The target is an adhesin from Neisseria.

Target sequence: MMKKFLYMFLLFIPLSAYSGTYRVNKTGLLLQTKHLKNGNIQFDIYNSRNSGKNSLVQGVAKLKSGDLEINTDEETGLGYDVDEYIHDKNQCFISIRLDVEKGKKGSLKTSCPKQNELRHLNLPILKIK

Starting minibinder: LSPHERVTVEVQGDEYEVDIVDLDDPDDPRYYATFRNLTNPGAPPLPGVTFKAPFIQPGETPEDVARKVLEFVFKRLARQ

The two are predicted to dock like this:
């Protein structure tokens, strides 16, 4: 019983909530994320140029399960392992891909026809904090 | 790569048949790889892998690509 309890305790330690702020390459947009205990992420996309924070879209993106994906680093050409998180609500499709190992980079894909700045993006993201 | 490559590679002592298919999306060029263990046909199946065309380096053969992708699968599974 002691070994099983210790093993479960160690598993719960990695489930600590993580947050990150990412710059969306070649835009004025920021993406803020927070890992949830269920494996999904809470996210917020906003324009960094506004003096007050005004979310363009926020919500929960669900971890896509099943087959694996290798993304490619735009600057190095090297492959890196990603998890993909999908938000598809209110006629706004958002796909967030995050590096599995440290979450320092990834990509953001959007198709949100009612949000001018998010109408059609497919861009790298880089963690800034 | 051709639209469909089927190659055999050895990784971690086993031979695998690797099937790589072009997903034929000109807006987002990607491939899908699947694996079959030839040395141990009863082994648990491996997940398939999607990867983008730029993952393929100049001069790599289909066997090089297949081995590289399969090594990523083993690395990901070892994290669990």
């Amino acid at each position: 019983m002691m070994k099983k309890f210790l093993y479960m305790f160690l598993l719960f330690i990695p489930l600590s909530a993580y947050s990150g702020t990412y710059r969306v390459n070649k835009t004025g947009l920021l993406l803020q994320t927070k890992h949830l205990k269920n494996g999904n992420i809470q996210f917020d996309i906003y324009n960094s140029r506004n003096s007050g924070k005004n979310s363009l879209v926020q919500g929960v993106a669900k971890l896509k399960s099943g087959d694996l994906e290798i993304n490619t680093d735009e600057e190095t050409g090297l492959g890196y392992d990603v998890d993909e998180y999908i938000h598809d609500k209110n006629q706004c499709f958002i796909s967030i891909r995050l590096d599995v190992e440290k979450g320092k980079k990834g990509s953001l894909k959007t198709s949100c026809p009612k949000q001018n700045e998010l109408r059609h993006l497919n861009l790298p993201i880089l963690k800034i904090k | 790569l051709s639209p469909h490559e089927r190659v055999t590679v050895e990784v971690q002592g086993d031979e695998y048949e690797v099937d790589i298919v072009d997903l034929d999306d000109p807006d987002d060029p990607r491939y899908y790889a699947t694996f079959r263990n030839l040395t141990n046909p009863g082994a648990p199946p491996l997940p398939g892998v999607t990867f983008k065309a730029p993952f393929i380096q100049p001069g790599e053969t289909p066997e090089d690509v297949a081995r590289k992708v399969l090594e990523f699968v083993f690395k990901r599974l070892a994290r669990q």

The structures and binding effects described here, however plausible, were computed rather than measured.

Q57N: no appreciable change in predicted binding. From a binder loop, Q57 had hydrogen-bonded to the backbone of target G77, whereas the shorter asparagine found no lasting partner. The bond apparently mattered little, and the starting design remained the running best.

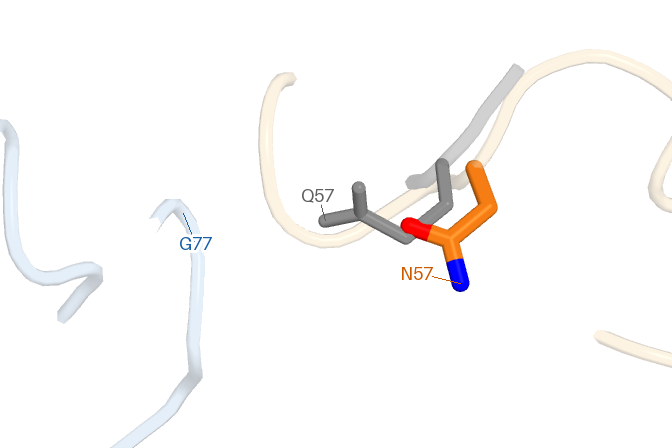
Q57N beside target G77, with the old side chain in gray, the new one in orange and the target in blue. The close-ups each come from a single predicted structure, whose polar contacts are dashed; the description keeps to bonds found in a majority of the models.

Variant V49P was predicted to be a severely compromised binder. V49, in the binder's fourth strand, had rested against target L68 and I70. Proline reached only L68, while binder Y32 lost target D67 and binder P47 lost target L68. With its constrained backbone and missing amide hydrogen, proline probably distorted the strand that paired with the target.

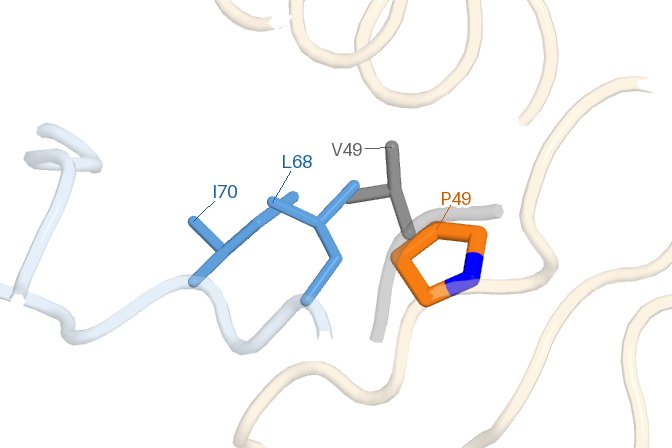
V49P with target L68 and I70.

Taken on its own, F72L appeared to disfavor modelled binding. From the binder's helix, F72 had extended over target I70, G79 and Y80, but leucine touched only I70. New contacts elsewhere did not compensate, suggesting that this position needed enough reach to cover the whole patch.

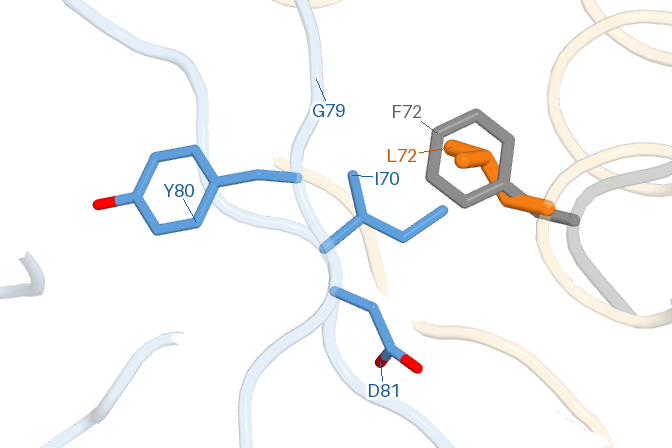
F72L with target I70, G79, Y80 and D81.

With G48Q/R79K in place, the target was predicted to be engaged far worse than by the running best. In a binder loop, Q48 kept the backbone pairing with target L68 but lost the hydrogen bond to target D67, against which binder Y32 also ceased to pack. On the helix, R79 had only grazed target V100, and K79 formed a salt bridge with target E101. The disturbance around D67 may have been costly, but neither mutation was tested alone.

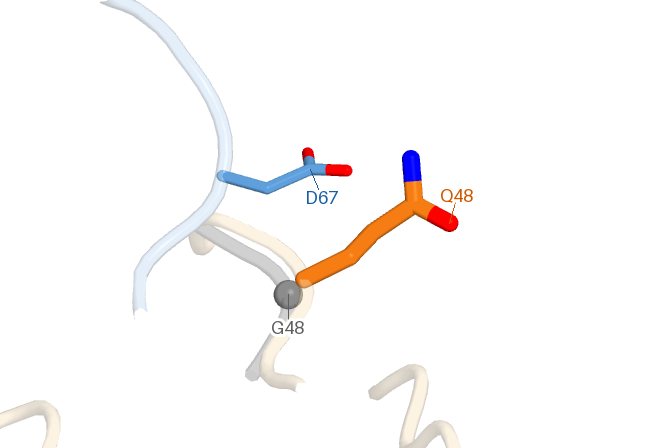
G48Q with target D67.

E15T: essentially no change in expected binding. Neither side chain made steady contact with the target from the binder's second strand, and the mutation was not kept.

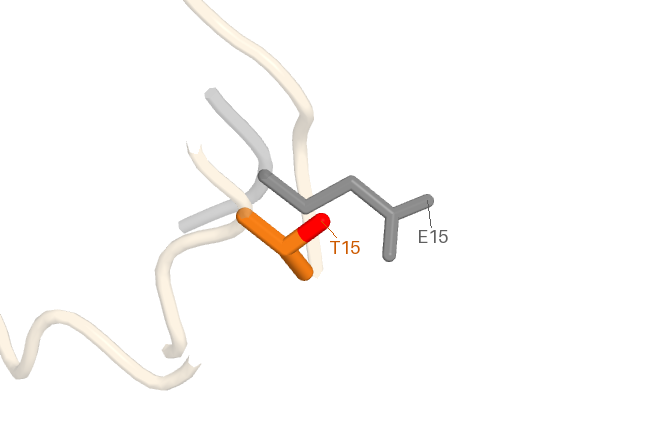
E15T, with no target residue near enough to be drawn.

Variant V49R behaved, in the predictions, as a greatly weakened binder. Valine's contacts with target L68 and I70 gave way to a complex that could not be placed reliably. A long, charged side chain was presumably hard to accommodate against these hydrophobic residues.

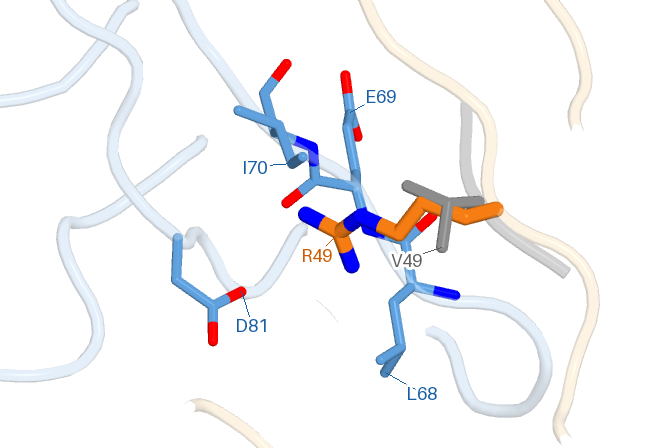
V49R laid onto the earlier design's pose, with target L68, E69, I70 and D81.

Taken together, V73A/R76V appeared to disfavor computed binding strongly. In the binder's helix, V73 had lightly brushed target L68, while R76 had lain against target L68 and D81 and formed salt bridges with D81 and D83. The variant had no dependable bound arrangement, so its contacts could not show which mutation did the harm.

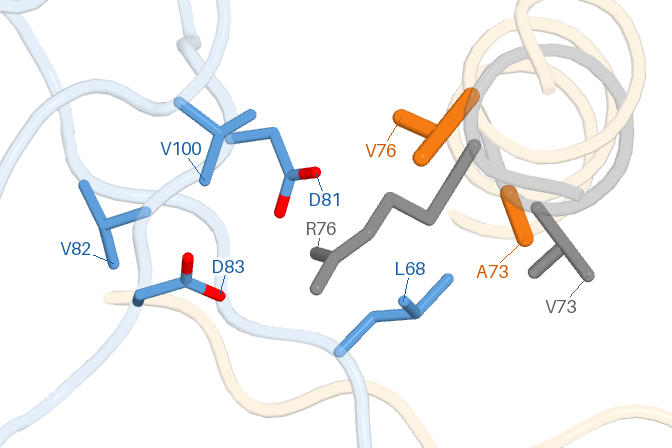
V73A/R76V with target L68, D81, V82, D83 and V100.

With R76V alone in place, predicted engagement was worse than for the running best. Valine still touched target L68 and D81 but could form no salt bridges, a likely cost beside an acidic patch. The milder decline implied that V73A had added to the damage in the double mutant.

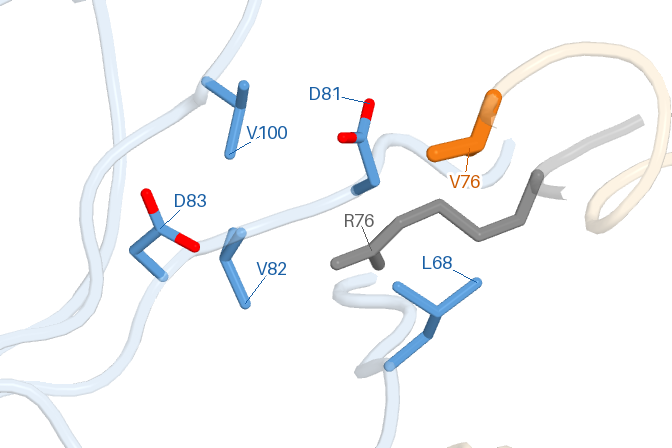
R76V with target L68, D81, V82, D83 and V100.

R76K: a worse predicted binder. Lysine preserved the packing and the salt bridges to target D81 and D83, and even added a hydrogen bond to the backbone of target V82. The contacts did not explain the decline, but positive charge alone seemed insufficient to replace arginine.

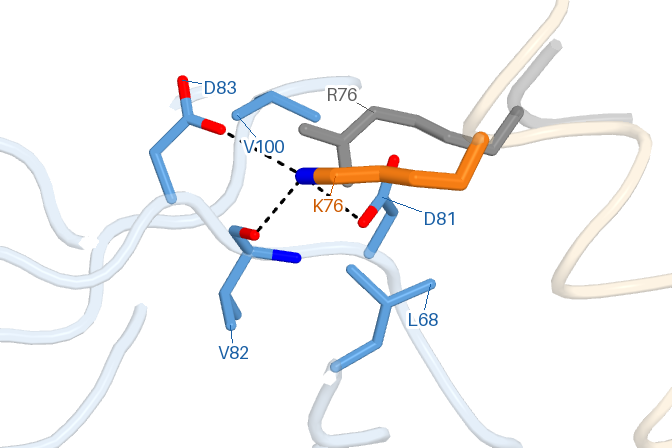
R76K with target L68, D81, V82, D83 and V100.

Variant K52Q was modelled as an improved binder and became the running best. In the fourth strand, K52 had only skimmed target I70, N71 and T72. Glutamine settled against N71 and hydrogen-bonded to the T72 backbone. A binder loop also engaged, with D27 meeting target H120 and D28 meeting target K109 and N122. A neutral amide probably suited the target's strand edge better than a charged amine did.

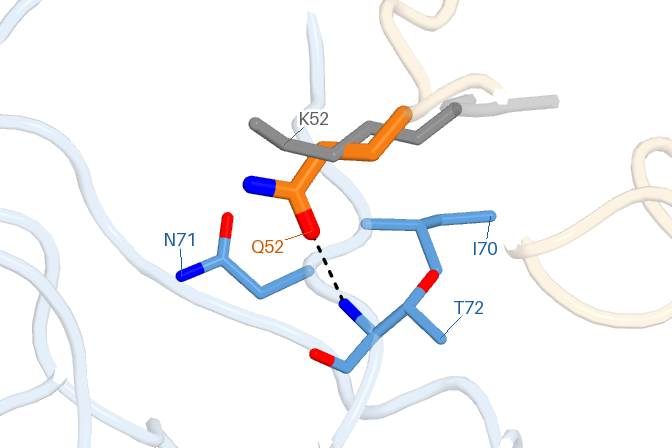
K52Q with target I70, N71 and T72.

Added to this design, V49T appeared binding-neutral in the predictions and was not retained. Threonine, branched at the β-carbon like valine and similar in size, kept the contacts with target L68 and I70. Shape seemed to matter more here than strict hydrophobicity.

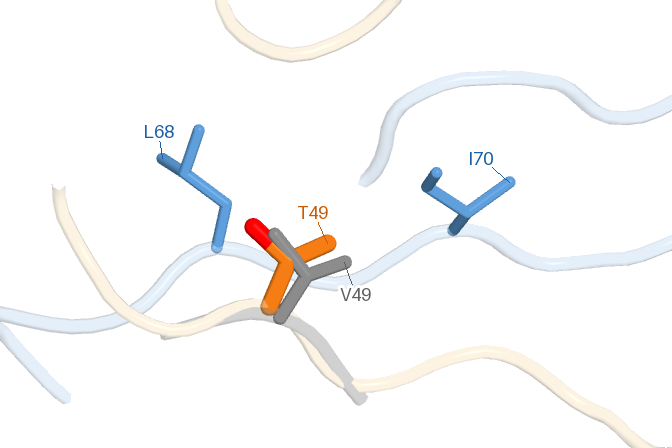
V49T with target L68 and I70.

With R30I in place, the target was expected to be held less well than by the running best. R30, in the binder's third strand, had formed a salt bridge with target E69, although it lay near the like charges of target R97 and K109. Isoleucine made no lasting contact, and binder D28, T50 and Q52 lost packing as well. Arginine's interactions apparently outweighed any repulsion.

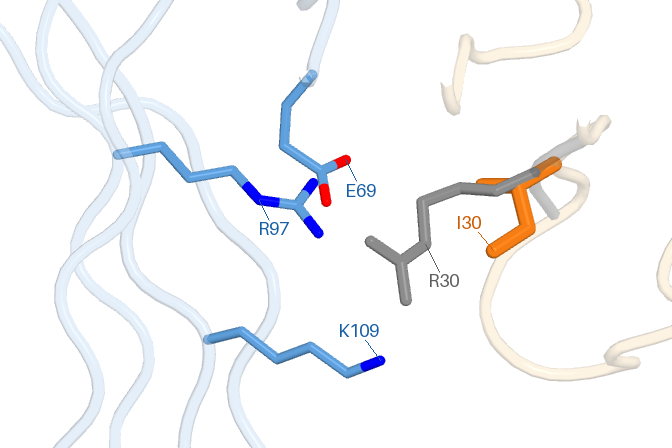
R30I with target E69, R97 and K109.

V49L: a poorer binder by prediction. Leucine kept target L68 and I70 and also touched E69, but binder F55 lost its backbone hydrogen bond to target T72. Given the tolerance for threonine, the position seemed to prefer a compact, β-branched residue, with extra bulk perhaps shifting the paired strands.

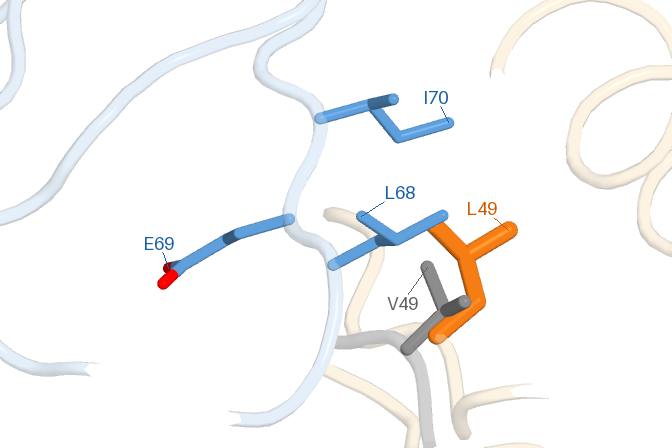
V49L with target L68, E69 and I70.

Variant V49K/F55R was computed to be a badly compromised binder. V49 had contacted target L68 and I70, and the binder's loop residue F55 had covered target I70 and G79. After the mutations, no reliable binding pose emerged. Placing charges on this nonpolar surface was the likely cause, though their separate effects were unresolved.

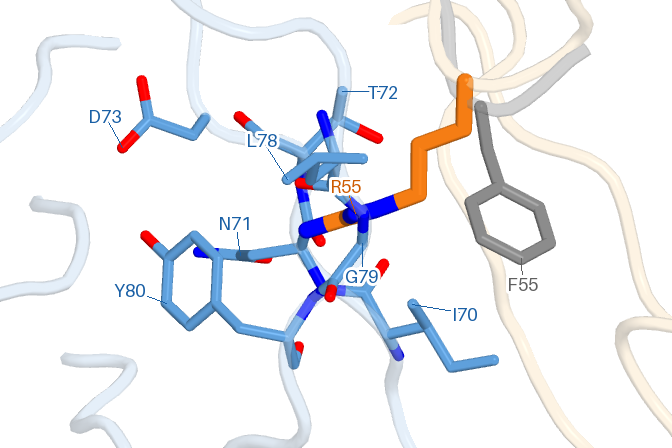
F55R laid onto the earlier design's pose, with target residues including I70, T72, G79 and Y80.

As a single mutation, P54S appeared to favor predicted binding, and it joined K52Q in the running best. The loop proline had simply leaned on target T72, whereas serine kept that contact and added a hydrogen bond. Binder Q52 gained backbone pairing with target I70, and binder R30 a hydrogen bond to target N71. A more flexible, polar residue may have let the strand pairing extend.

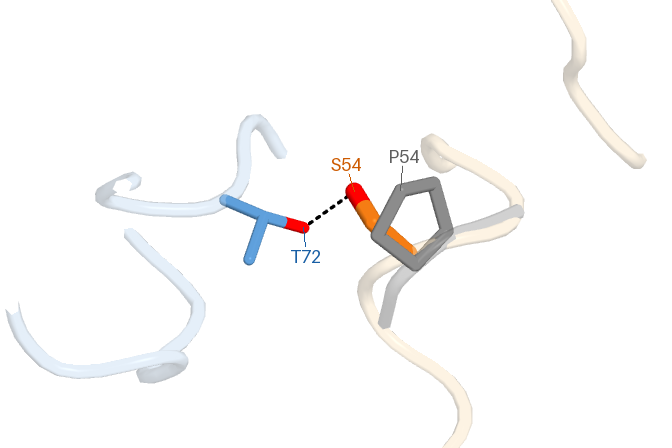
P54S with target T72.

With G48R in place, modelled engagement was about as good as for the running best, which stayed unchanged. Arginine retained the backbone pairing with target L68 and replaced glycine's hydrogen bond to target D67 with packing and a salt bridge. Binder Y32 lost its hold on D67, so gains and losses plausibly cancelled.

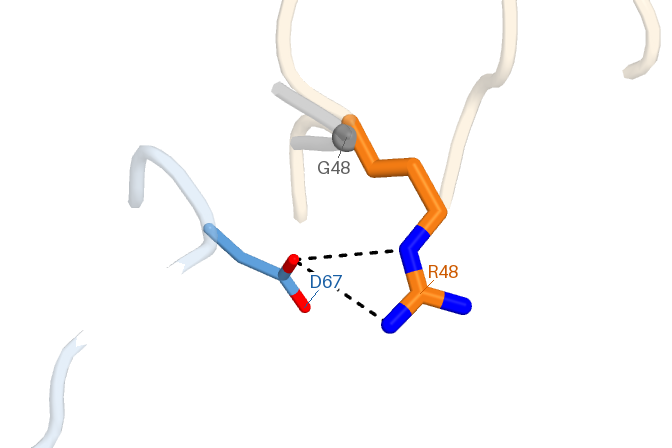
G48R with target D67.

R30E/T50R: a weaker computed binder. In the fourth strand, R50 kept threonine's backbone bonds to target L68 and I70 and took over the salt bridge to target E69 from binder R30. E30 paired with target R97, but sat near the like charge of E69 and lacked arginine's hydrogen bond to target N71. Binder F72 also slipped off target G79. The new charge pairs seemingly did not repay these costs.

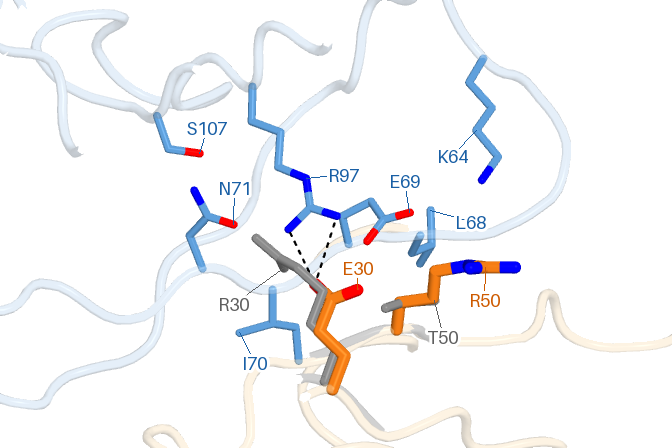
R30E/T50R with target residues including K64, E69, N71 and R97.

Variant R79T was predicted to be roughly equivalent to the running best and was not adopted. R79, on the binder's helix, had by then come to touch target E101, while threonine made no steady contact. That interaction appeared dispensable.

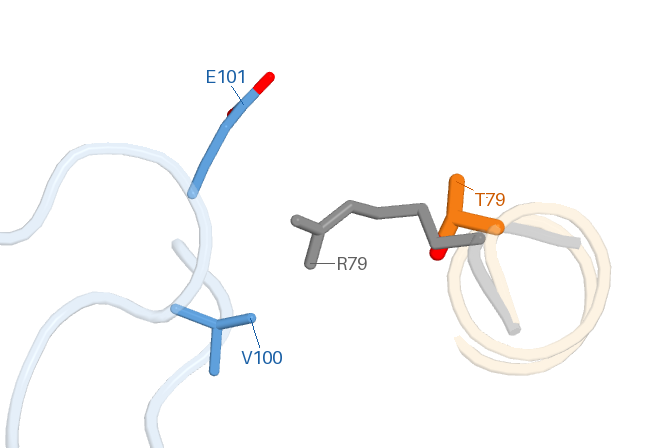
R79T with target V100 and E101.

As a pair, T50N/F72M appeared to favor modelled binding, and both mutations were carried forward. N50 preserved the backbone bonds to target L68 and I70 and the packing against E69. M72 spanned target I70, G79 and Y80, as phenylalanine had and leucine had not. Flexible methionine may have fitted more closely, but the unchanged contacts did not explain the gain, and neither mutation could be credited alone.

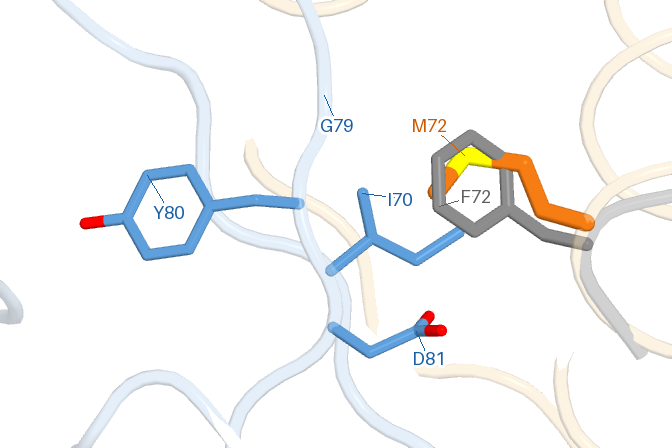
F72M with target I70, G79, Y80 and D81.

The best design overall carried T50N/K52Q/P54S/F72M. It was predicted to bind far better than the starting design, through a confidently modelled interface.

Final sequence: LSPHERVTVEVQGDEYEVDIVDLDDPDDPRYYATFRNLTNPGAPPLPGVNFQASFIQPGETPEDVARKVLEMVFKRLARQ

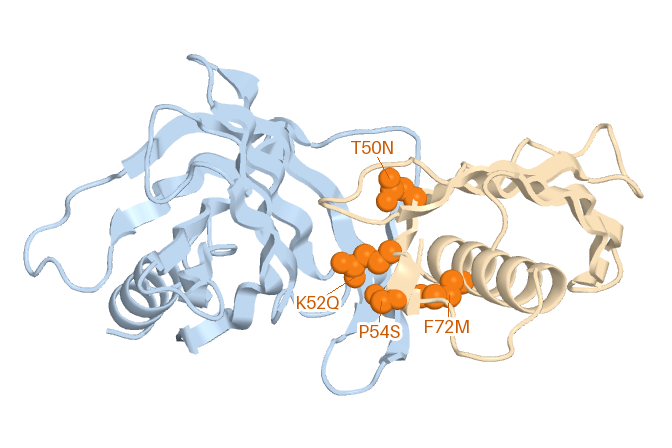
The whole final complex, with the target in pale blue, the binder in pale orange and the side chains of T50N/K52Q/P54S/F72M as orange spheres.

Against this target, the predictions favored a binder whose backbone, at positions 48, 50 and 52, paired with the target strand around L68 and I70. Neutral hydrogen-bonding residues, glutamine at 52 and serine at 54, carried the interface along to target T72. The nonpolar surface of target L68, I70 and G79 was best covered by a compact, β-branched residue at binder position 49, phenylalanine at 55 and a far-reaching hydrophobic side chain at 72, where methionine did best in combination with N50. Around this core, the predictions preferred arginine at binder position 76, facing target D81 and D83, with valine kept at 73, and arginine at 30, near target N71. Binder positions 15, 57 and 79 each tolerated a smaller polar residue. The changes to avoid were proline, extra bulk or charge at 49, reduced reach at 72, and replacement of R30 or R76, the latter even by lysine.